# Nanobody variants against YhbY

The target is the ribosome assembly RNA-binding protein YhbY from Legionellales.

Target sequence: MNKEQLLQLKKNAHHLKPVILIGQKGLSDAVMNETDVALNAHECIKVKVSGCERDERPMIINTLCESLNATLIDTIGHIAVIYRKNDKKSR

Starting nanobody, numbered sequentially rather than by an antibody scheme: EVQLVESGGGLVQTGGSLRLSCTASGSISSFDAMGWYRQVPGTQYELVAGIFRSGRTTYEDSVKGRFTISRDNAKNTLYLQMNSLKPEDTGMYYCAGLRPIGLRFSWGQGTQVTVSS

Predicted starting complex, target first:
């Protein structure tokens, strides 16, 4: 993803509400599946991370993205904006 | 509970190298991710480098190309090779691991790195 694409995604994401909520149960199978479905449907989504310390959030977000083959676009407080292109989005 | 103990910090001149080690009291393969944080005095902790269960790695931009994170599962040890050190790399370095259940972190006690000009 080039720098121009990244800036456009950040700009568009500004108005999104959080779609996925990660709480004290963490990166459970249910959360991972829900996030995968949301990425397939929307490609760019907001994820709110709670139930951890501020300094712990980067590793959690990086782990989520690595597991789902997603790209971290931006972080704003408790919110991560993540992106995954859906090449099967023809229907 | 897995305990993490860092070692390898010290005083080094600008341009020098250090290798940090983090030895675990149990299996490091149980972590979804491990990493090195650093704290510059008076500031928040910064995630410097991470390594996932898959073996993929991430790095903070200011250390990319100079630092290398690696692990040895057989020795239950995480490493950070730090090359081309700069005074701004000075800080307390902490080993951390994210367990698969409940967003639970294991944190070490830290090892001091001081880079003199």
């Amino acid at each position: 993803m080039n720098k121009e694409q990244l800036l456009q995604l950040k700009k568009n994401a500004h108005h999104l509400k959080p779609v996925i909520l990660i709480g004290q149960k963490g990166l459970s199978d249910a959360v991972m599946n829900e996030t995968d479905v949301a990425l397939n449907a929307h490609e760019c989504i907001k994820v709110k991370v709670s139930g951890c310390e501020r300094d712990e959030r980067p590793m959690i977000i990086n782990t989520l993205c690595e597991s789902l083959n997603a790209t971290l676009i931006d972080t704003i407080g408790h919110i991560a904006v993540i992106y995954r292109k859906n090449d099967k989005k023809s229907r | 509970e897995v305990q993490l103990v860092e070692s390898g910090g010290g005083l080094v001149q600008t341009g020098g190298s250090l290798r940090l080690s983090c030895t675990a009291s149990g299996s490091i393969s149980s972590f979804d991710a491990m990493g090195w944080y650093r704290q510059v005095p008076g500031t928040q902790y910064e995630l410097v480098a991470g390594i996932f269960r898959s073996g993929r790695t991430t790095y903070e931009d200011s250390v990319k190309g100079r630092f290398t994170i690696s692990r040895d599962n057989a020795k239950n040890t995480l490493y950070l090779q730090m090359n081309s050190l700069k005074p701004e790399d000075t800080g307390m370095y902490y080993c951390a691991g994210l367990r698969p259940i409940g967003l639970r972190f294991s944190w070490g006690q830290g090892t001091q790195v001081t880079v003199s000009s």

All structures and binding effects here are computed predictions, not experimental measurements.

## M34W

Q: How does M34W alter the interaction between binder and target?

A: The predicted interaction is about the same. Met34, in the binder's CDR1, only grazes target Met59, and the larger tryptophan does no more. The starting design remains the current lead.

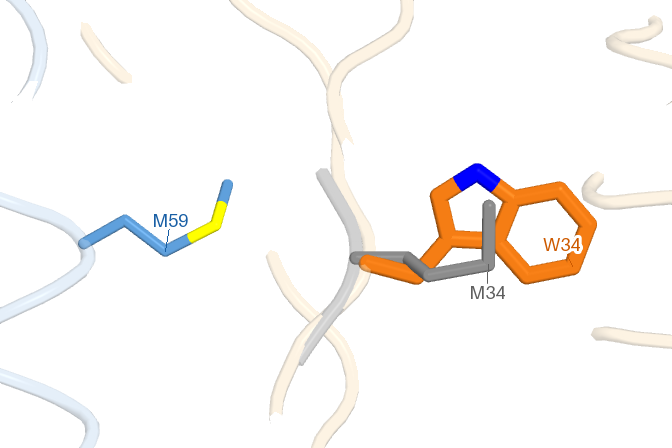
M34W near target Met59, with the old side chain in gray, the new one in orange and target residues in blue. In every panel, a dashed line is a polar contact in that particular model; a bond that most other predictions lack is treated as absent in the text.

## G102S

Q: Does G102S damage the interface?

A: Yes, binding is predicted to suffer. Gly102, in the binder's CDR3, brushes target loop residues Gln24 and Lys25. With serine, the binder cannot be placed reliably on the target, so there are no new contacts to explain the loss. The change is dropped.

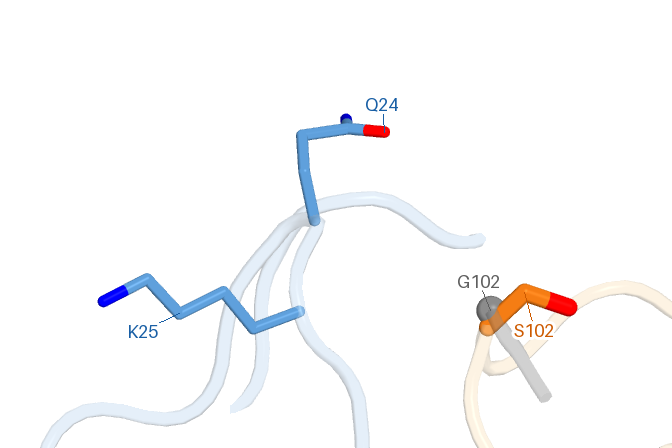
G102S beside target Gln24 and Lys25.

## F105R

Q: Would the F105R variant be a stronger or a weaker candidate for binding?

A: Weaker, the prediction suggests. Phe105 in the binder's CDR3 rests against Glu56, Met59 and Ile60 of a target helix, while the arginine variant has no dependable bound structure. Arginine could in principle pair with the glutamate, but it is probably a poor partner for the two hydrophobic residues. Phe105 stays.

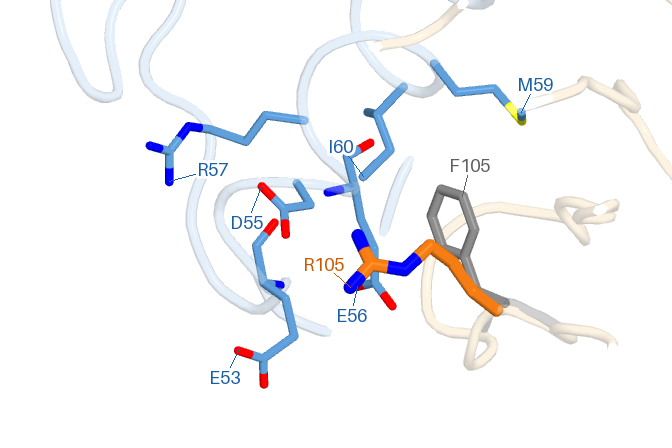
F105R laid onto the earlier design's pose, with target residues including Glu56, Met59 and Ile60.

## A33R

Q: Does A33R improve the binder's affinity for the target?

A: No, predicted affinity drops. Ala33 in the binder's CDR1 sets its methyl group against target Met59. With arginine the binding geometry becomes uncertain, perhaps because a long, charged side chain does not fit so close to the helix. Alanine is kept.

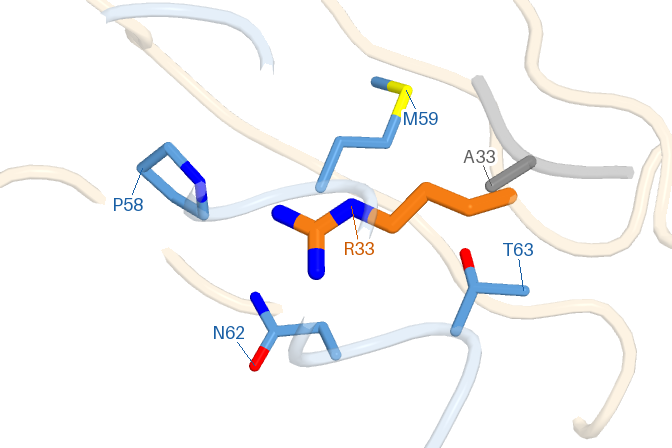
A33R with target Pro58, Met59, Asn62 and Thr63.

## G102P

Q: Briefly, what does G102P do to binding?

A: It greatly improves predicted binding. Like glycine, proline only skims target Gln24 and Lys25, and the gains appear on either side of it. Binder Ile101 now lies against target Leu27, and binder Leu103 forms a backbone-to-backbone hydrogen bond with target Gln24.

Glycine leaves a backbone flexible and proline restricts it, so the change may hold CDR3 in a shape that matches the target loop. This variant becomes the current lead.

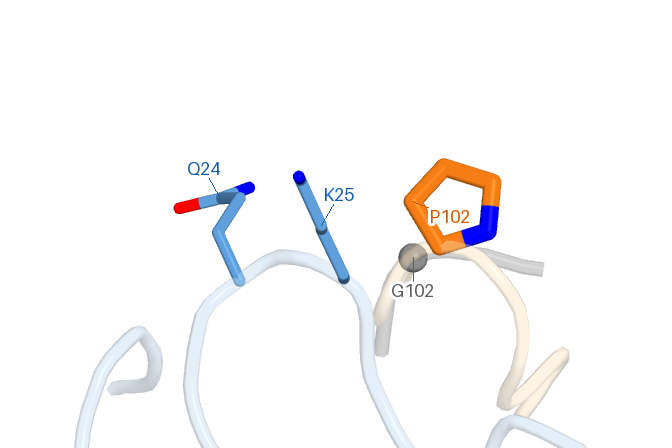
G102P beside target Gln24 and Lys25.

## M34D

Q: Is M34D likely to reinforce the interaction?

A: No, it is expected to undermine it. Aspartate makes the same marginal contact with target Met59 as methionine, so the contacts do not explain the result. This position usually points into a nanobody's core, which might accept the hydrophobic tryptophan more readily than a charge. The current lead keeps Met34.

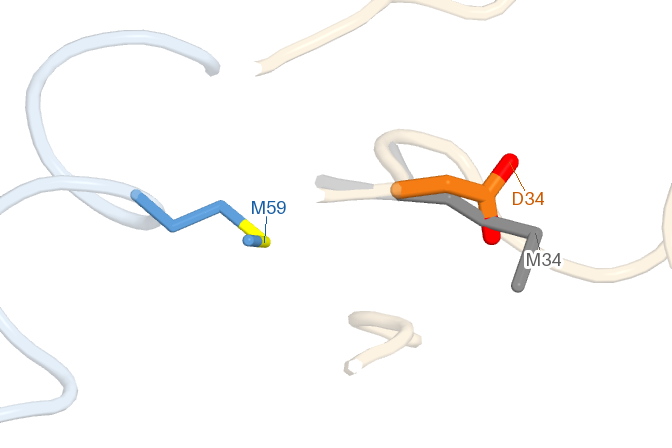
M34D near target Met59.

## L98V

Q: What effect does L98V have on the interaction?

A: The modelled interaction is greatly diminished. Leu98 in the binder's CDR3 spans target Met59, Ile60 and Thr63, and the shorter valine reaches only the first two. Binder Ala33 also loses target Met59, although binder Gln44 picks up target Arg54. Valine's shorter reach, or its branching next to the backbone, may spoil the fit along the helix. Leu98 stays.

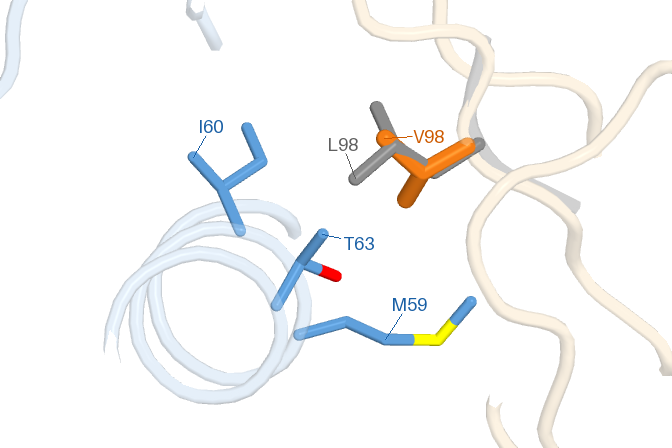
L98V with target Met59, Ile60 and Thr63.

## I101V

Q: Does I101V make a stronger or a weaker candidate?

A: Stronger, by prediction. At this CDR3 position, isoleucine and valine both lie against target Leu27 and Ser28. The smaller side chain may settle more easily onto the loop, but the unchanged contacts offer no clear reason. The current lead now carries I101V/G102P.

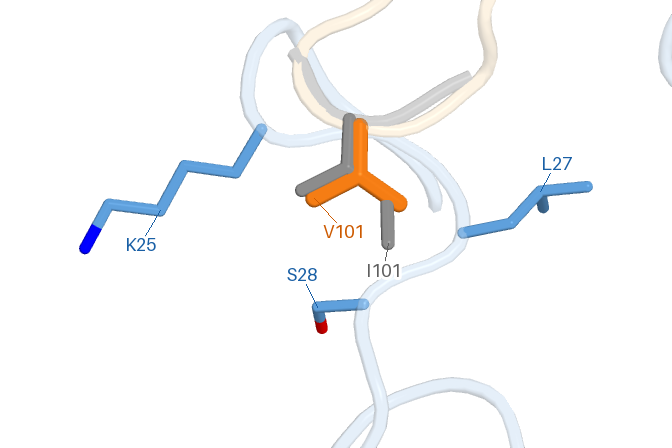
I101V with target Lys25, Leu27 and Ser28.

## P100I

Q: Does affinity for the target rise with P100I?

A: Yes, computed affinity improves. Pro100 in the binder's CDR3 touches target Leu27 and shares a backbone-to-backbone hydrogen bond with it. Isoleucine keeps both interactions and also reaches target Thr63.

Elsewhere, binder Ala33 shifts from target Met59 to Thr63, binder Ala96 meets target Met59, and binder Leu103 settles against target Gln24. Binder Arg56 no longer packs against target Glu66. The benefit could come from the added packing or from releasing proline's backbone constraint. The current lead becomes P100I/I101V/G102P.

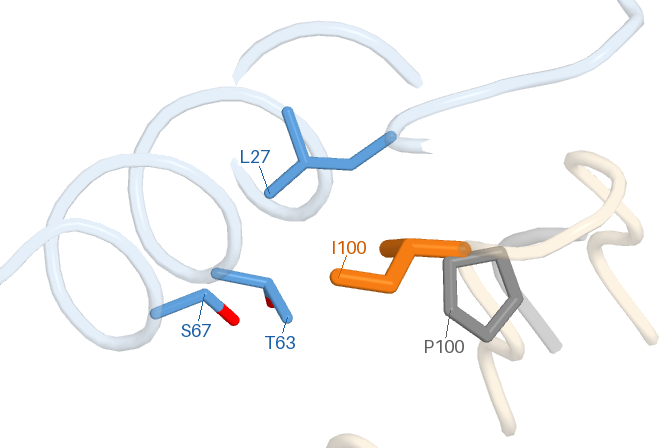
P100I with target Leu27, Thr63 and Ser67.

## L103I

Q: Does L103I harm the interface?

A: Yes, predicted binding suffers badly. Leu103 in the binder's CDR3 lies against target Gln24 and Gly26, and its backbone hydrogen bonds to Gln24. Isoleucine touches target Gly26 and Ile60 but gives up Gln24.

Binder Ala33 and Leu98 also lose target Thr63, and binder Ala96 loses target Met59, while binder Arg56 regains packing with target Glu66. Leucine and isoleucine are isomers, so shape is the likely cause: a branch nearer the backbone may displace the loop. Leu103 is retained.

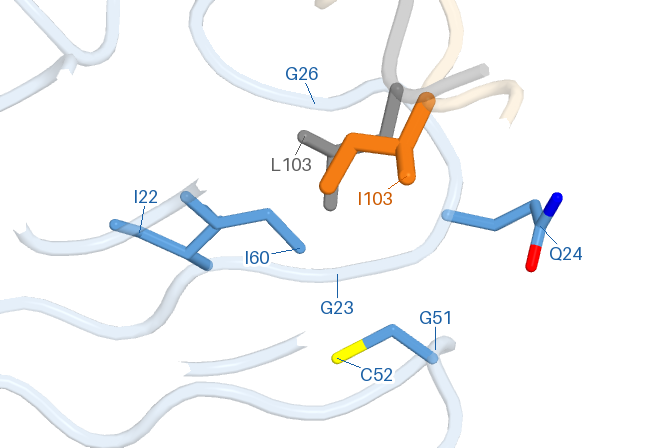
L103I among target residues including Gln24, Gly26 and Ile60.

## S30I

Q: In short, how does S30I affect binding?

A: It has no clear predicted effect. Neither serine nor isoleucine makes lasting contact with the target from this CDR1 position. Binder Leu103 loses a hydrogen bond from its backbone to target Gln24 at no evident cost, though the bond between their backbones remains. The current lead is unchanged.

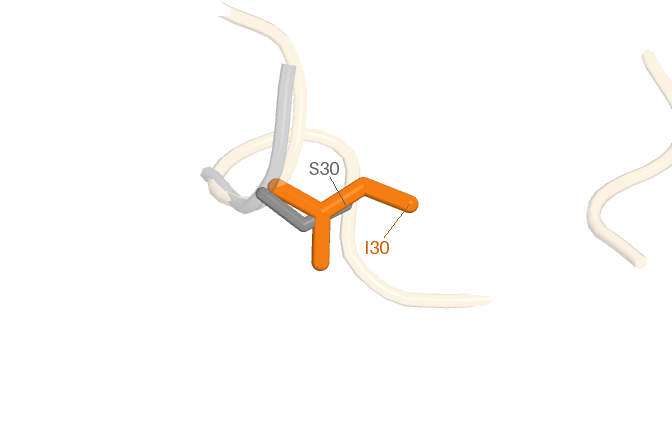
S30I, with no target residue close enough to be drawn.

## F105T

Q: Should F105T be expected to strengthen the interaction?

A: No, it is predicted to weaken it. Threonine stays against target Glu56 and adds a hydrogen bond to it, but lacks phenylalanine's contacts with target Met59 and Ile60. Binder Ala33 and Ala96 lose their packing on the helix, and the salt bridge from binder Arg56 to target Glu66 disappears.

Together with F105R, this suggests that covering the hydrophobic patch matters more here than offering the glutamate a polar partner. Phe105 stays.

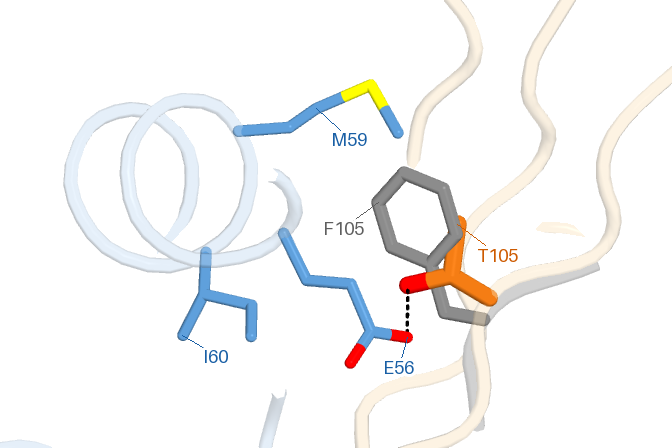
F105T with target Glu56, Met59 and Ile60.

## L103G

Q: How does the interaction respond to L103G?

A: It is sharply diminished in the prediction. Glycine loses leucine's packing and hydrogen bonds at target Gln24, and only grazes target Lys25, Gly26 and Leu27. Binder Ile100 gains target Met32 but loses its backbone bond to target Leu27. Binder Val101 also leaves Leu27, and binder Ala96 leaves target Met59. The leucine side chain appears to brace this whole stretch of CDR3, and it is kept.

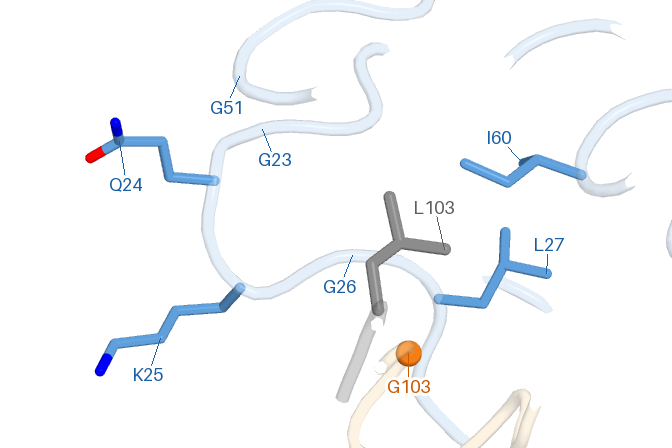
L103G among target residues including Gln24, Lys25, Gly26 and Leu27.

## I100T

Q: Is the interface damaged by I100T?

A: No, binding is expected to hold. Threonine preserves the packing and backbone bond with target Leu27 but does not reach target Thr63. Binder Leu98 also loses Thr63, binder Ala96 loses target Met59, and binder Ala33 moves from Thr63 back to Met59. These helix contacts therefore seem unlikely to explain the earlier gain from P100I on their own. The current lead keeps Ile100.

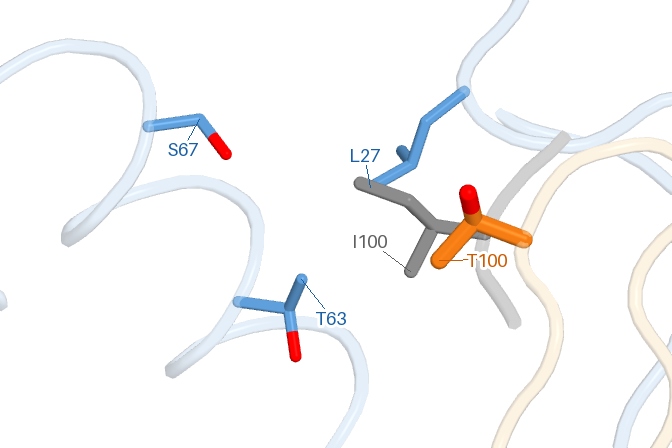
I100T with target Leu27, Thr63 and Ser67.

## L103Y

Q: Is the L103Y variant a stronger or a weaker binding candidate?

A: Far weaker, as modelled. Tyrosine lies against target Lys25 and Gly26, without leucine's hydrogen bonds to target Gln24. Target Leu27 loses its backbone bond with binder Ile100 and its contact with binder Val101. Binder Ala96 leaves target Met59, though binder Trp107 gains target Asp55. The ring is probably too bulky to keep the two loops aligned, and the change is dropped.

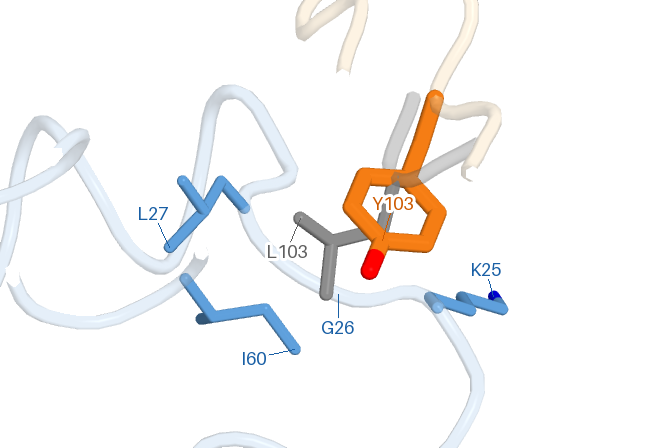
L103Y, with the old binder laid onto the new pose, beside target Lys25, Gly26, Leu27 and Ile60.

## L98S

Q: Does L98S improve affinity?

A: No, predicted affinity is about steady. Serine trades leucine's packing against target Met59, Ile60 and Thr63 for a hydrogen bond to Thr63. Binder Tyr37 gains a hydrogen bond to the backbone of target Met59, and binder Leu103 reaches target Gly51. Binder Trp107 gains contact with target Asp55 but loses its hydrogen bond to target Glu56.

The new interactions may offset the lost packing in a way that valine cannot, so size alone does not account for this position. The current lead keeps Leu98.

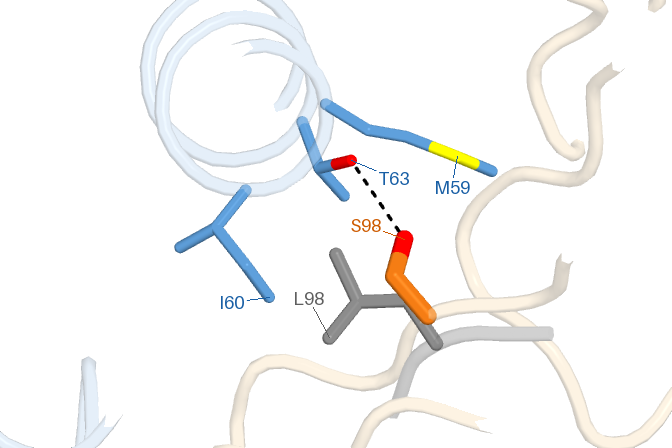
L98S with target Met59, Ile60 and Thr63.

## P102Y

Q: In brief, what does P102Y mean for binding?

A: It severely impairs predicted binding. In the current lead, binder Pro102 rests against target Lys25, whereas the tyrosine variant yields no trustworthy placement. Glycine, serine and tyrosine all fare worse than proline here, which points to a need for its backbone restraint. Pro102 stays.

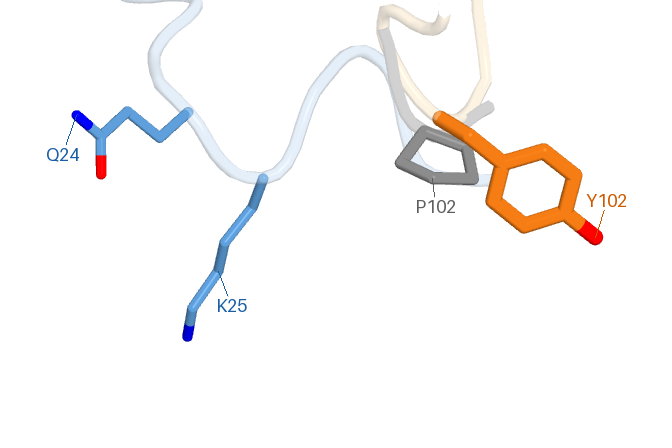
P102Y beside target Gln24 and Lys25.

## I100V

Q: Is the interaction likely to be reinforced by I100V?

A: No, it is predicted to stay much as it is. Like threonine, valine keeps the packing and backbone bond with target Leu27 and loses target Thr63, with the same shifts at binder Ala33, Ala96 and Leu98. Isoleucine, threonine and valine all branch at the beta carbon, which may favor an extended backbone alongside the target loop. The change is not carried forward.

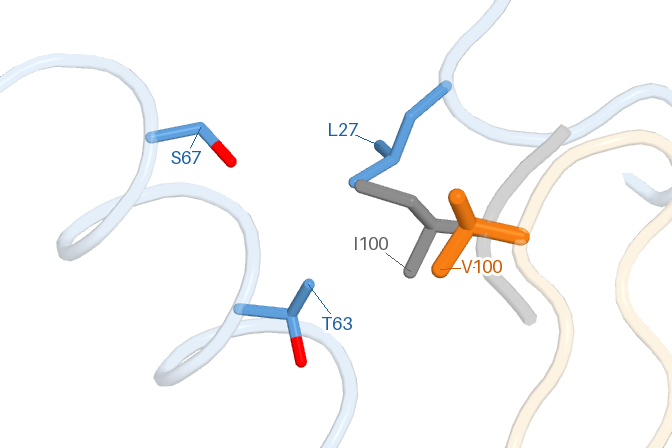
I100V with target Leu27, Thr63 and Ser67.

## P100I/I101V/G102P

The best design overall carries P100I/I101V/G102P, three adjacent changes in CDR3. It is predicted to bind far better than the starting nanobody, with moderate confidence in the modelled interface.

Final sequence: EVQLVESGGGLVQTGGSLRLSCTASGSISSFDAMGWYRQVPGTQYELVAGIFRSGRTTYEDSVKGRFTISRDNAKNTLYLQMNSLKPEDTGMYYCAGLRIVPLRFSWGQGTQVTVSS

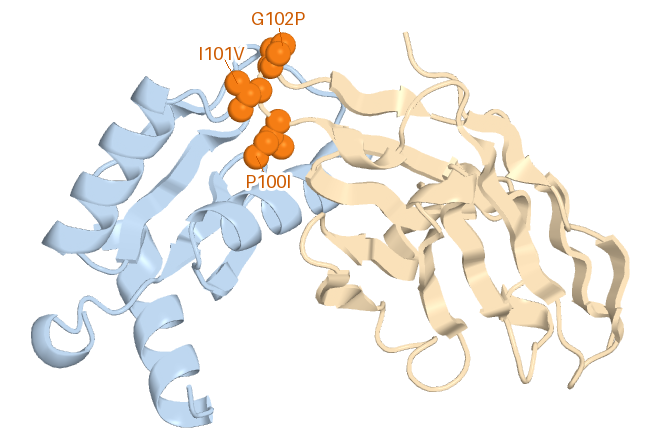
The whole final complex, with the target in pale blue, the binder in pale orange and side chains that differ from the start as orange spheres.

## What YhbY wants from a binder

Along the target loop from Gln24 to Ser28, the predictions favor a CDR3 shaped to form backbone hydrogen bonds, from binder position 100 to target Leu27 and from binder position 103 to target Gln24. Proline at 102 and leucine at 103 matter most in this stretch. Valine is preferred to isoleucine at 101, while isoleucine, valine and threonine serve about equally at 100.

On the target helix, they favor hydrophobic cover for Met59 and Ile60 from binder Phe105, with a small alanine at binder position 33. Position 98 can use either leucine for packing or serine for a hydrogen bond. Binder Tyr37, Tyr45, Leu47, Phe52, Ser54, Arg56 and Trp107 complete the interface, including polar links to target Asp55, Glu56 and Glu66, but no variant tests them.

The predictions argue most strongly against isoleucine, glycine or tyrosine at binder position 103, tyrosine at 102 and valine at 98. They also disfavor glycine or serine at 102, arginine or threonine at 105, arginine at 33 and aspartate at 34.